The binder, a nanobody, covers a stretch of strands and adjoining loops on an ACT domain-containing protein from Actinokineospora, where hydrophobic side chains lie among histidines and acidic residues. Every structure and binding effect described here is computed, and none is measured.

Target sequence: MPKYAKAAAKPRNFAIILAGHVTADGIVKIIGALRAIGPGPVTQQPDHILARITWNTGLADLANLKLKLEAAAEERDAVDEIDLLG

Starting binder: QVQLVESGGGLVQAGGTLKLSCAASGSTSNIVVEAWYRQAPGKQRELVASINRGGRIYYADSVKGRFTISKDNAENTLYLRMNSLKPEDTAVYYCKALVREGYSYNTYWGQGTQVTVSS

Predicted structure:
């Protein structure tokens, strides 16, 4: 048995809940970072971004994704949370 | 489906205090973020304060130290305590909720409550 606790990664749908203070420029940078992860669709909504990407779904993995997107935005606390949709 | 009803606005002298309430009803268990916005005449609506379901709070710089956002989950009511009010705080204050509904998210707004701060 491999030591991995989870199945091989596959594309899943995530919602990136944007902080209310994030700027339009920060949102553009977040979208760019999501598109750099993979070829799945990235769709902006008023208060969130929908993204189909290959990313692990554990708590630490979602925390790492949040940090990556906040670094891309160059805005403190730009992402409120990330929801796995399926 | 969430309904939001604000109350507690009114006329107050500069330096005064008001407490706004926003009662939420309907399918409130999936509220992700709640916020207060305000809109002064001739200006765009602006974020005043927000609180997410994990308890993380944000304040606009113009209100830090004077306003306090809080949530009573048992009553499904969002509050904004506004201290040291200034004439520039005069605006219609709106309650907003972002709600997860299945695999989508919907934004709900209250009707607004007027706050007028006289000098």
């Amino acid at each position: 048995m491999p030591k991995y606790a989870k199945a091989a990664a596959k594309p899943r749908n995530f919602a990136i809940i944007l902080a209310g203070h994030v700027t339009a420029d920060g949102i553009v940078k977040i979208i760019g970072a999501l598109r750099a992860i993979g070829p799945g669709p990235v769709t902006q909504q008023p208060d969130h971004i929908l993204a189909r990407i290959t990313w692990n779904t554990g708590l630490a993995d979602l925390a790492n994704l949040k940090l990556k997107l906040e670094a891309a935005a160059e805005e403190r606390d730009a992402v409120d949370e990330i929801d796995l949709l399926g | 489906q969430v309904q939001l009803v604000e109350s507690g606005g009114g006329l107050v002298q500069a330096g005064g205090t008001l407490k706004l309430s926003c009662a939420a009803s309907g399918s409130t268990s999936n509220i992700v973020v709640e916020a207060w916005y305000r809109q002064a005449p001739g200006k765009q609506r602006e974020l005043v304060a927000s609180i997410n379901r994990g308890g993380r709070i944000y304040y606009a710089d113009s209100v830090k130290g004077r306003f306090t956002i809080s949530k009573d989950n048992a009553e499904n009511t969002l509050y904004l305590r506004m201290n040291s009010l200034k004439p520039e705080d005069t605006a219609v204050y709106y309650c907003k909720a972002l709600v997860r509904e299945g695999y989508s998210y919907n934004t709900y707004w209250g009707q607004g409550t007027q706050v007028t701060v006289s000098s």

Numbering runs sequentially along each chain and follows no antibody scheme. Each round makes replacements in the reference, the best binder so far, whose binding loops are called CDR1, CDR2 and CDR3.

Would N52S with L98P help or hurt the interaction? The binder's N52, in CDR2, grazes target D80, while its L98, in CDR3, packs against target I17 and D47. The pair is predicted to hurt badly, and the starting binder remains the reference. No reliable bound arrangement emerges, so contacts cannot show which replacement is responsible.

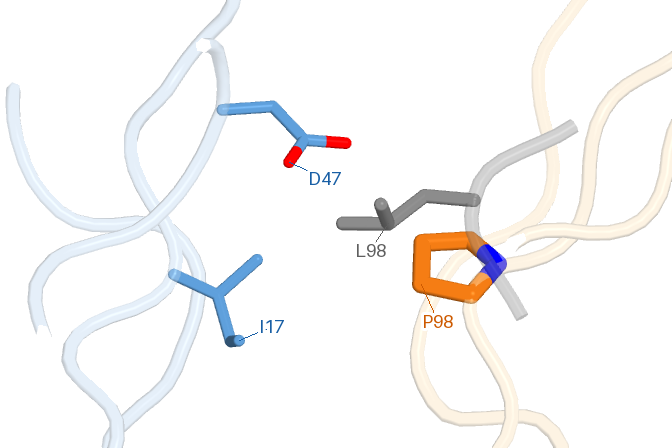
L98P beside target I17 and D47, with the old side chain gray, the new one orange and target residues blue. Here and below, any dashes link polar atoms that lie close in one sampled model; a bond that most other predictions lack is treated as absent in the text.

Does V33T with L98P hurt binding? The binder's V33, in CDR1, lightly touches target I17 and D80, and its L98 rests on target I17 and D47. Yes, predicted binding falls sharply, and the binder's placement becomes uncertain. Both rounds share the proline, which restricts the backbone and may suit CDR3 poorly in this particular sequence.

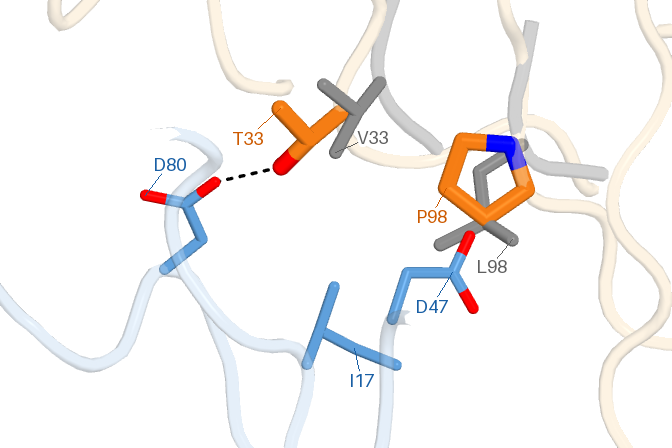
V33T and L98P with target I17, D47 and D80.

What do V32A and N52S do to the interaction? The binder's V32, in CDR1, lies against target I17 and E81, while its N52 just reaches target D80. They are predicted to tighten it, and both enter the reference.

A32 has no lasting contact, and S52 still grazes target D80. Elsewhere, the binder's R56 and R100 gain hydrogen bonds to the target backbone at D77 and L84, respectively. Its L98 now also meets target H48, while its Y105 leaves target L85. Smaller side chains may let the loops settle differently.

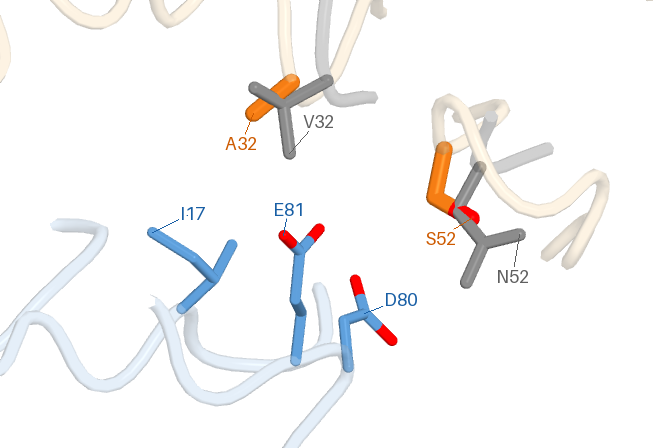
V32A and N52S near target I17, D80 and E81.

Is V33T with S50D a gain-of-affinity change? The binder's V33 skims target I17 and D80, and its S50, in CDR2, has no steady partner. Yes, predicted affinity improves, and both are kept. D50 hydrogen-bonds to the backbone of target G20, T33 retains the light contacts, and binder S52 closes onto target D80. Aspartate is a good acceptor for a backbone NH, which may explain the gain, although T33 could contribute.

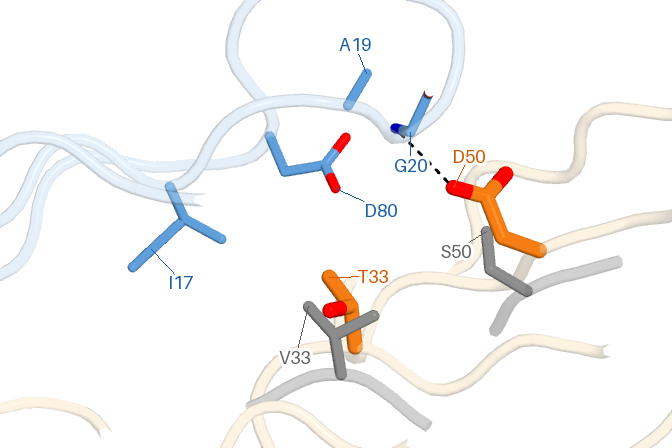
V33T and S50D among target I17, A19, G20 and D80.

If the binder carried R53K and L98F, would binding get stronger? Its R53, in CDR2, forms a salt bridge with target E81, and its L98 contacts target I17, D47 and H48. No, binding is predicted to weaken greatly. With no dependable complex to inspect, the cause is open: lysine may lack arginine's reach, or phenylalanine may crowd the site.

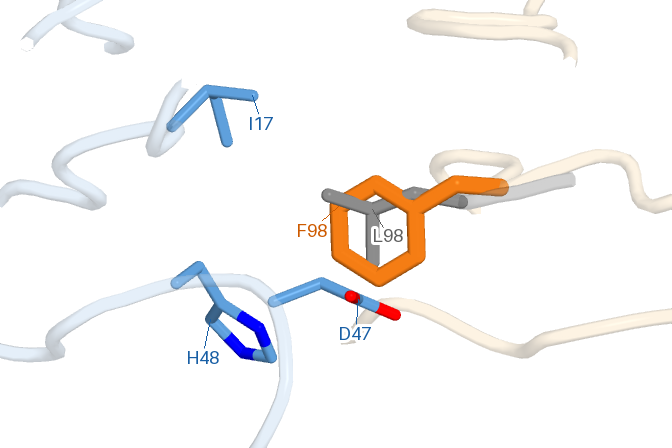
L98F beside target I17, D47 and H48.

Would S52L with Y105M help or hurt? The binder's S52 sits against target D80. Its Y105, in CDR3, covers target A15, I17, H48 and D83, and hydrogen-bonds to that aspartate. They hurt predicted binding severely.

L52 stays on target D80, and M105 keeps the tyrosine's contacts except those with target D83. The binder's R53 loses its bridge to target E81, and its R100 comes off target D83. Binder R56 gains a bridge to target D77 and a hydrogen bond to the backbone of target D80, but nears the target's like-charged K66. Weaker engagement of the acidic strand may be the cost.

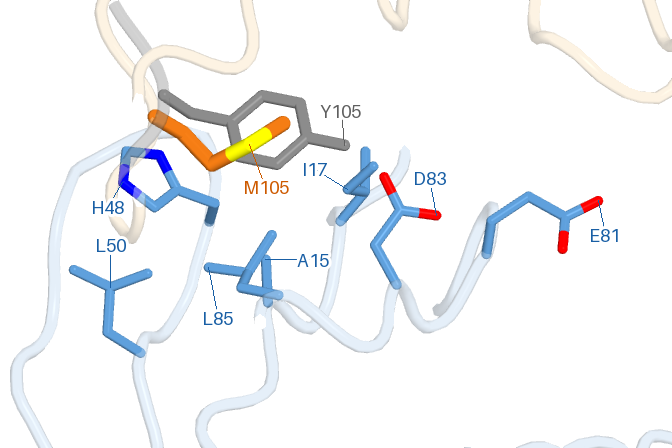
Y105M with nearby target residues, including A15, I17, H48 and D83.

Does D50S with Y103G hurt binding? The binder's D50 hydrogen-bonds to the backbone of target G20, and its Y103, in CDR3, leans on target L85. Yes, modelled binding is weaker, so the reference stands. S50 and G103 only brush those partners. Losing either the hydrogen bond or the hydrophobic packing could account for the decline.

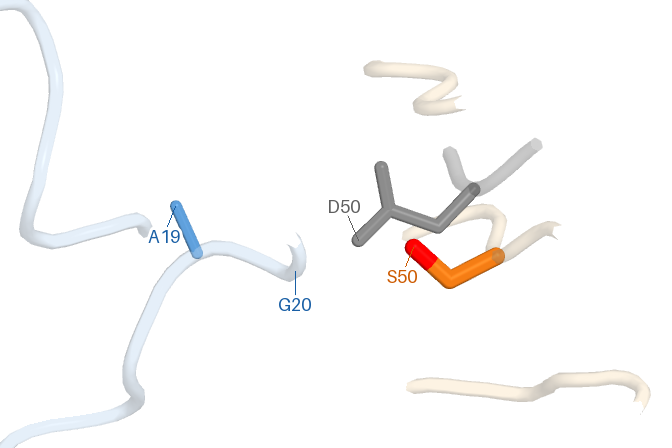
D50S next to target A19 and G20.

What do R53K and R56D do to the interaction? The binder's R53 pairs with target E81. Its R56, also in CDR2, lies along target A19, D77 and D80, forming a salt bridge with the last. They loosen the predicted interaction drastically, leaving no trustworthy placement. An aspartate facing this acidic loop is probably repelled, although R53K may share the blame.

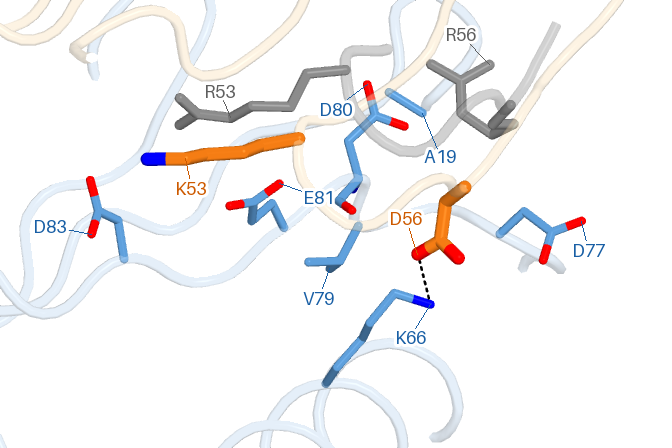
R56D and R53K with target residues including A19, D77, D80 and E81.

Is Y103S with Y105S a gain-of-affinity change? The binder's Y103 touches target L85, while its Y105 spans target A15, I17 and H48 and hydrogen-bonds to target D83. No, computed affinity drops steeply, and the bound position is unresolved. Serines are probably too small to cover the surface beneath these rings.

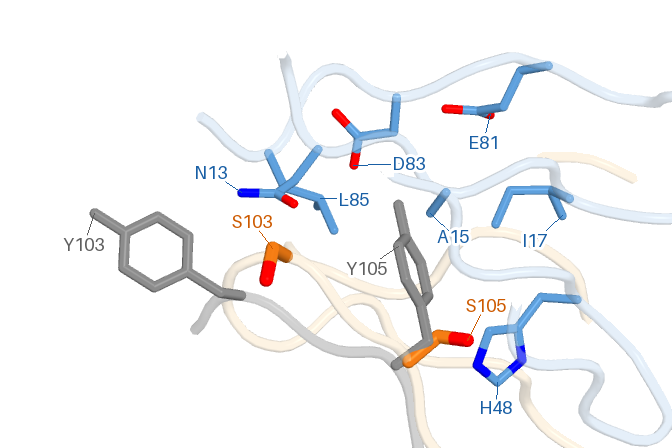
Y105S and Y103S laid onto the reference's pose, near target A15, I17, H48, D83 and L85.

If the binder carried A32V and S52N, would it bind more strongly? Its A32 now grazes target I17 and E81, and its S52 rests on target D80. No, it is expected to bind much more weakly.

V32 and N52 pack against those same partners, binder R53 gains a bridge to target D83, and binder Y105 reaches target L85. However, the binder's L98 leaves target I17 and H48, and its R100 leaves target D83. This reversal agrees with the third round: the larger pair seems to make contacts at the expense of part of CDR3.

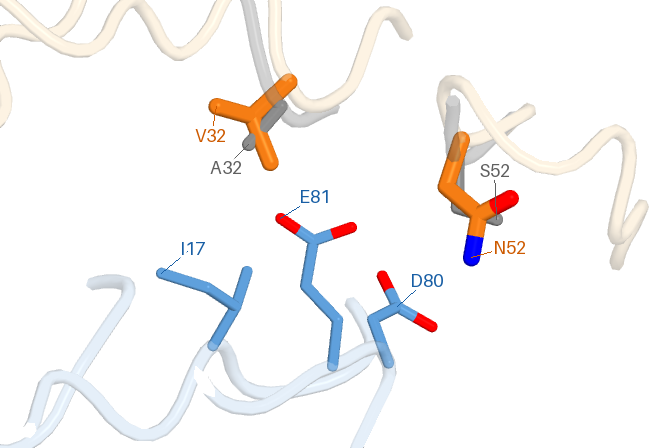
A32V and S52N beside target I17, D80 and E81.

Would L98P with G102F help or hurt? In CDR3, the binder's L98 contacts target I17, D47 and H48, while its G102 has no regular partner. They are predicted to help, and both join the reference.

P98 keeps only target D47, and F102 makes no steady contact. Binder A32 now packs against target I17, binder T33 hydrogen-bonds to target D80, and binder Y105 regains target L85. The same proline accompanied large losses earlier, so its effect probably depends on context. The intervening replacements or F102 may allow a different loop shape, but the contacts do not settle this.

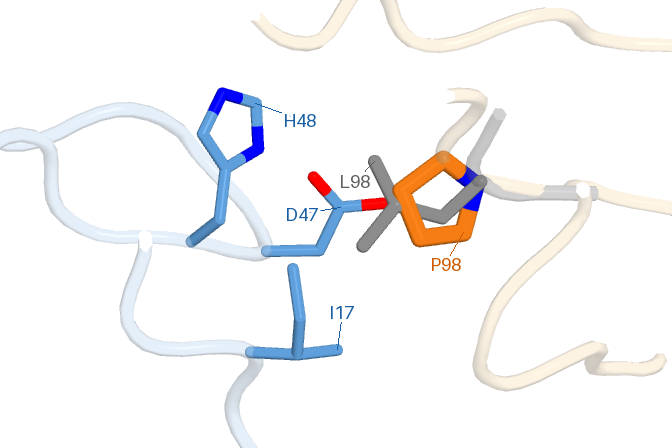
L98P with target I17, D47 and H48.

Does Y58T with K96T hurt binding? The binder's Y58, in CDR2, lies on target H21, and its K96, in CDR3, forms a salt bridge with target D47. Yes, predicted binding suffers heavily, and no convincing complex forms. Threonine offers neither a ring for the histidine nor a charge for the aspartate, and either loss could matter.

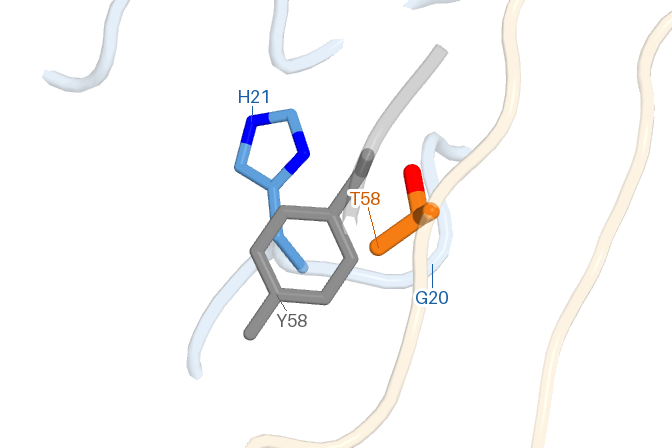
Y58T near target G20 and H21.

What do D50T and Y105F do to the interaction? The binder's D50 bonds to the backbone of target G20, despite sitting near the like-charged target D80. Its Y105 covers the target strands and hydrogen-bonds to target D83. They greatly loosen the modelled interaction, and the binder finds no clear position. Phenylalanine keeps the ring but lacks the hydroxyl, so lost hydrogen bonding at either site is a plausible cause.

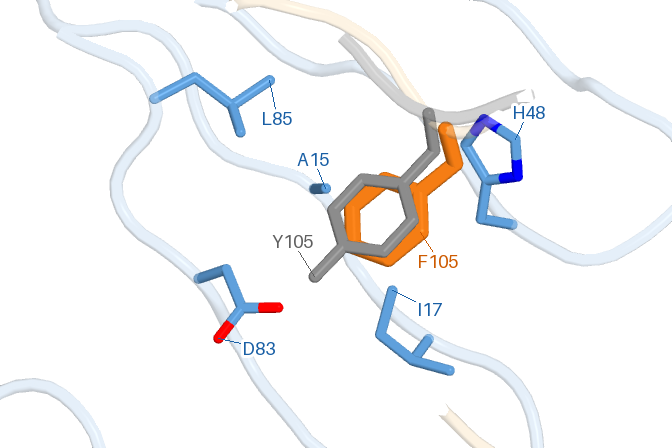
Y105F among target A15, I17, H48, D83 and L85.

Is S52T with R56K a gain-of-affinity change? The binder's S52 touches target D80, while its R56 bridges to that residue and lies across target A19 and D77. No, predicted affinity is much lower.

T52 stays against target D80, but K56 bridges to target D77 instead and loses target A19. Binder R100 and Y105 slip off target D83 and L85, respectively, although the binder's framework residue L47 gains target H21. Keeping the charge is apparently not enough: arginine's shape, serine's small size or both may matter.

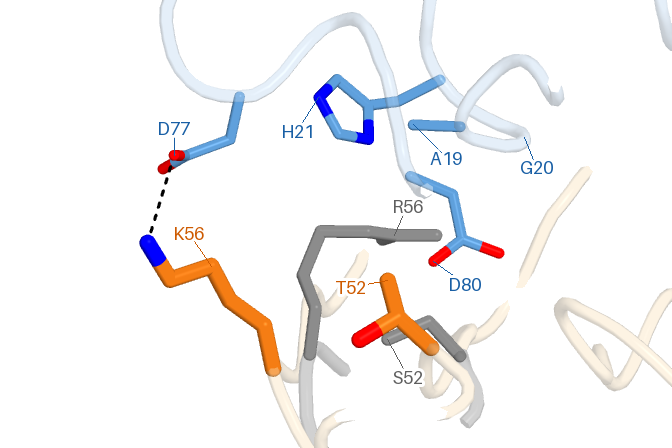
R56K and S52T with target A19, G20, H21, D77 and D80.

If the binder carried Y103Q and S104T, would binding get stronger? Its Y103 now only skims target L85, and its S104, also in CDR3, grazes target L50 and L85. Yes, it is predicted to strengthen, and both are carried forward. Q103 packs against target L85, while T104 keeps the same faint contacts. The flexible glutamine may fit this edge better than a ring, though threonine could also help shape the loop.

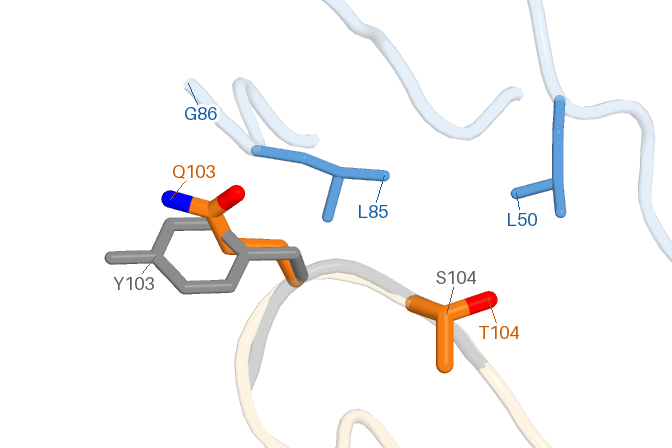
S104T and Y103Q beside target L50, L85 and G86.

Would Y58T with Y105E help or hurt? The binder's Y58 rests on target H21. Its Y105 covers target A15, I17, H48, D83 and L85, hydrogen-bonding to that aspartate and, through its backbone, to that histidine. They hurt predicted binding greatly, with no reliable arrangement to examine. Both rings are gone, and glutamate probably suits a partly hydrophobic site beside an aspartate poorly.

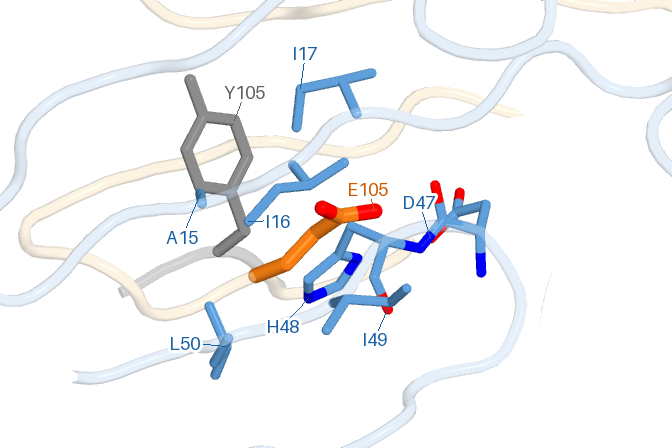
Y105E laid onto the reference's pose, near target A15, I17, D47 and H48.

Does K96Y with Y105S hurt binding? The binder's K96 pairs with target D47, and its Y105 lies across the strands, bonding to target H48 and D83. Yes, computed binding is far weaker, and the placement is uncertain. Tyrosine cannot replace a salt bridge, nor serine a broad ring, so both may contribute.

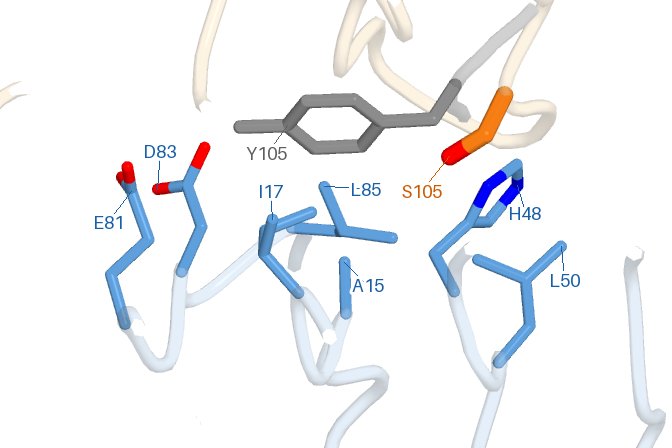
Y105S laid onto the reference's pose, with target A15, I17, H48, D83 and L85.

What do D50M and P98K do to the interaction? The binder's D50 holds the backbone of target G20, and its P98 sits against target D47. They are predicted to loosen it severely, and no dependable complex results. Although lysine might pair with the target aspartate, the lost hydrogen bond or an altered CDR3 shape may outweigh any attraction.

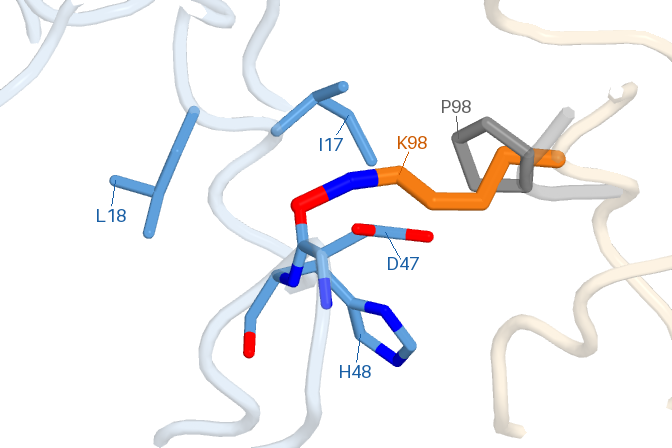
P98K near target I17, L18, D47 and H48.

Is R56S with Y58F a gain-of-affinity change? The binder's R56 contacts target A19 and D77 and bridges to target D80, while its Y58 meets target H21. No, predicted affinity falls sharply. S56 has no lasting contact, whereas F58 still lies on target H21, joined by binder L47. This points toward the missing arginine, without ruling out a role for the tyrosine hydroxyl.

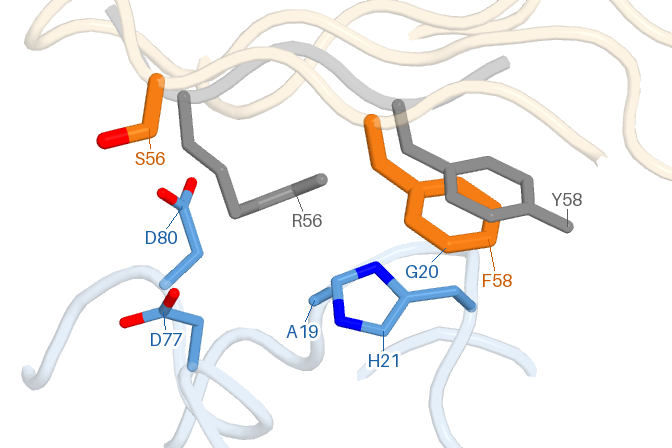
R56S and Y58F with target A19, G20, H21, D77 and D80.

The best design overall carries V32A, V33T, S50D, N52S, L98P, G102F, Y103Q and S104T. It is predicted to bind far better than the starting binder, and its interface is modelled with confidence.

Final binder: QVQLVESGGGLVQAGGTLKLSCAASGSTSNIATEAWYRQAPGKQRELVADISRGGRIYYADSVKGRFTISKDNAENTLYLRMNSLKPEDTAVYYCKAPVREFQTYNTYWGQGTQVTVSS

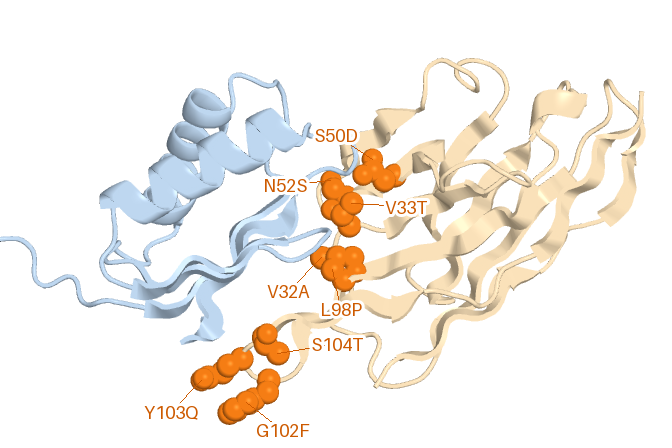
The whole final complex, with the target pale blue, the binder pale orange and side chains that differ from the start as orange spheres.

The predictions favor a binder that meets this target's acids with positive side chains: binder R53, R56, K96 and R100 pair with target E81, D80, D47 and D83, respectively. They also favor tyrosine at binder position 105, combining broad packing with hydrogen bonding, and an aromatic ring at position 58 against target H21. Polar groups complete the fit, with binder D50 bonding to the backbone of target G20, binder T33 to target D80 and binder T107 to target D47.

Small side chains are favored as a pair at binder positions 32 and 52. In CDR3, P98 is favored alongside F102 once the CDR1 and CDR2 replacements are in place, and Q103 with T104 suits the edge by target L85. Because the replacements come in pairs, each single-position preference is an inference. On that basis, the predictions argue against enlarging binder positions 32 and 52, shortening the CDR2 arginines, placing an acid at 56 or 105, and giving up the binder's D50, K96 or Y105.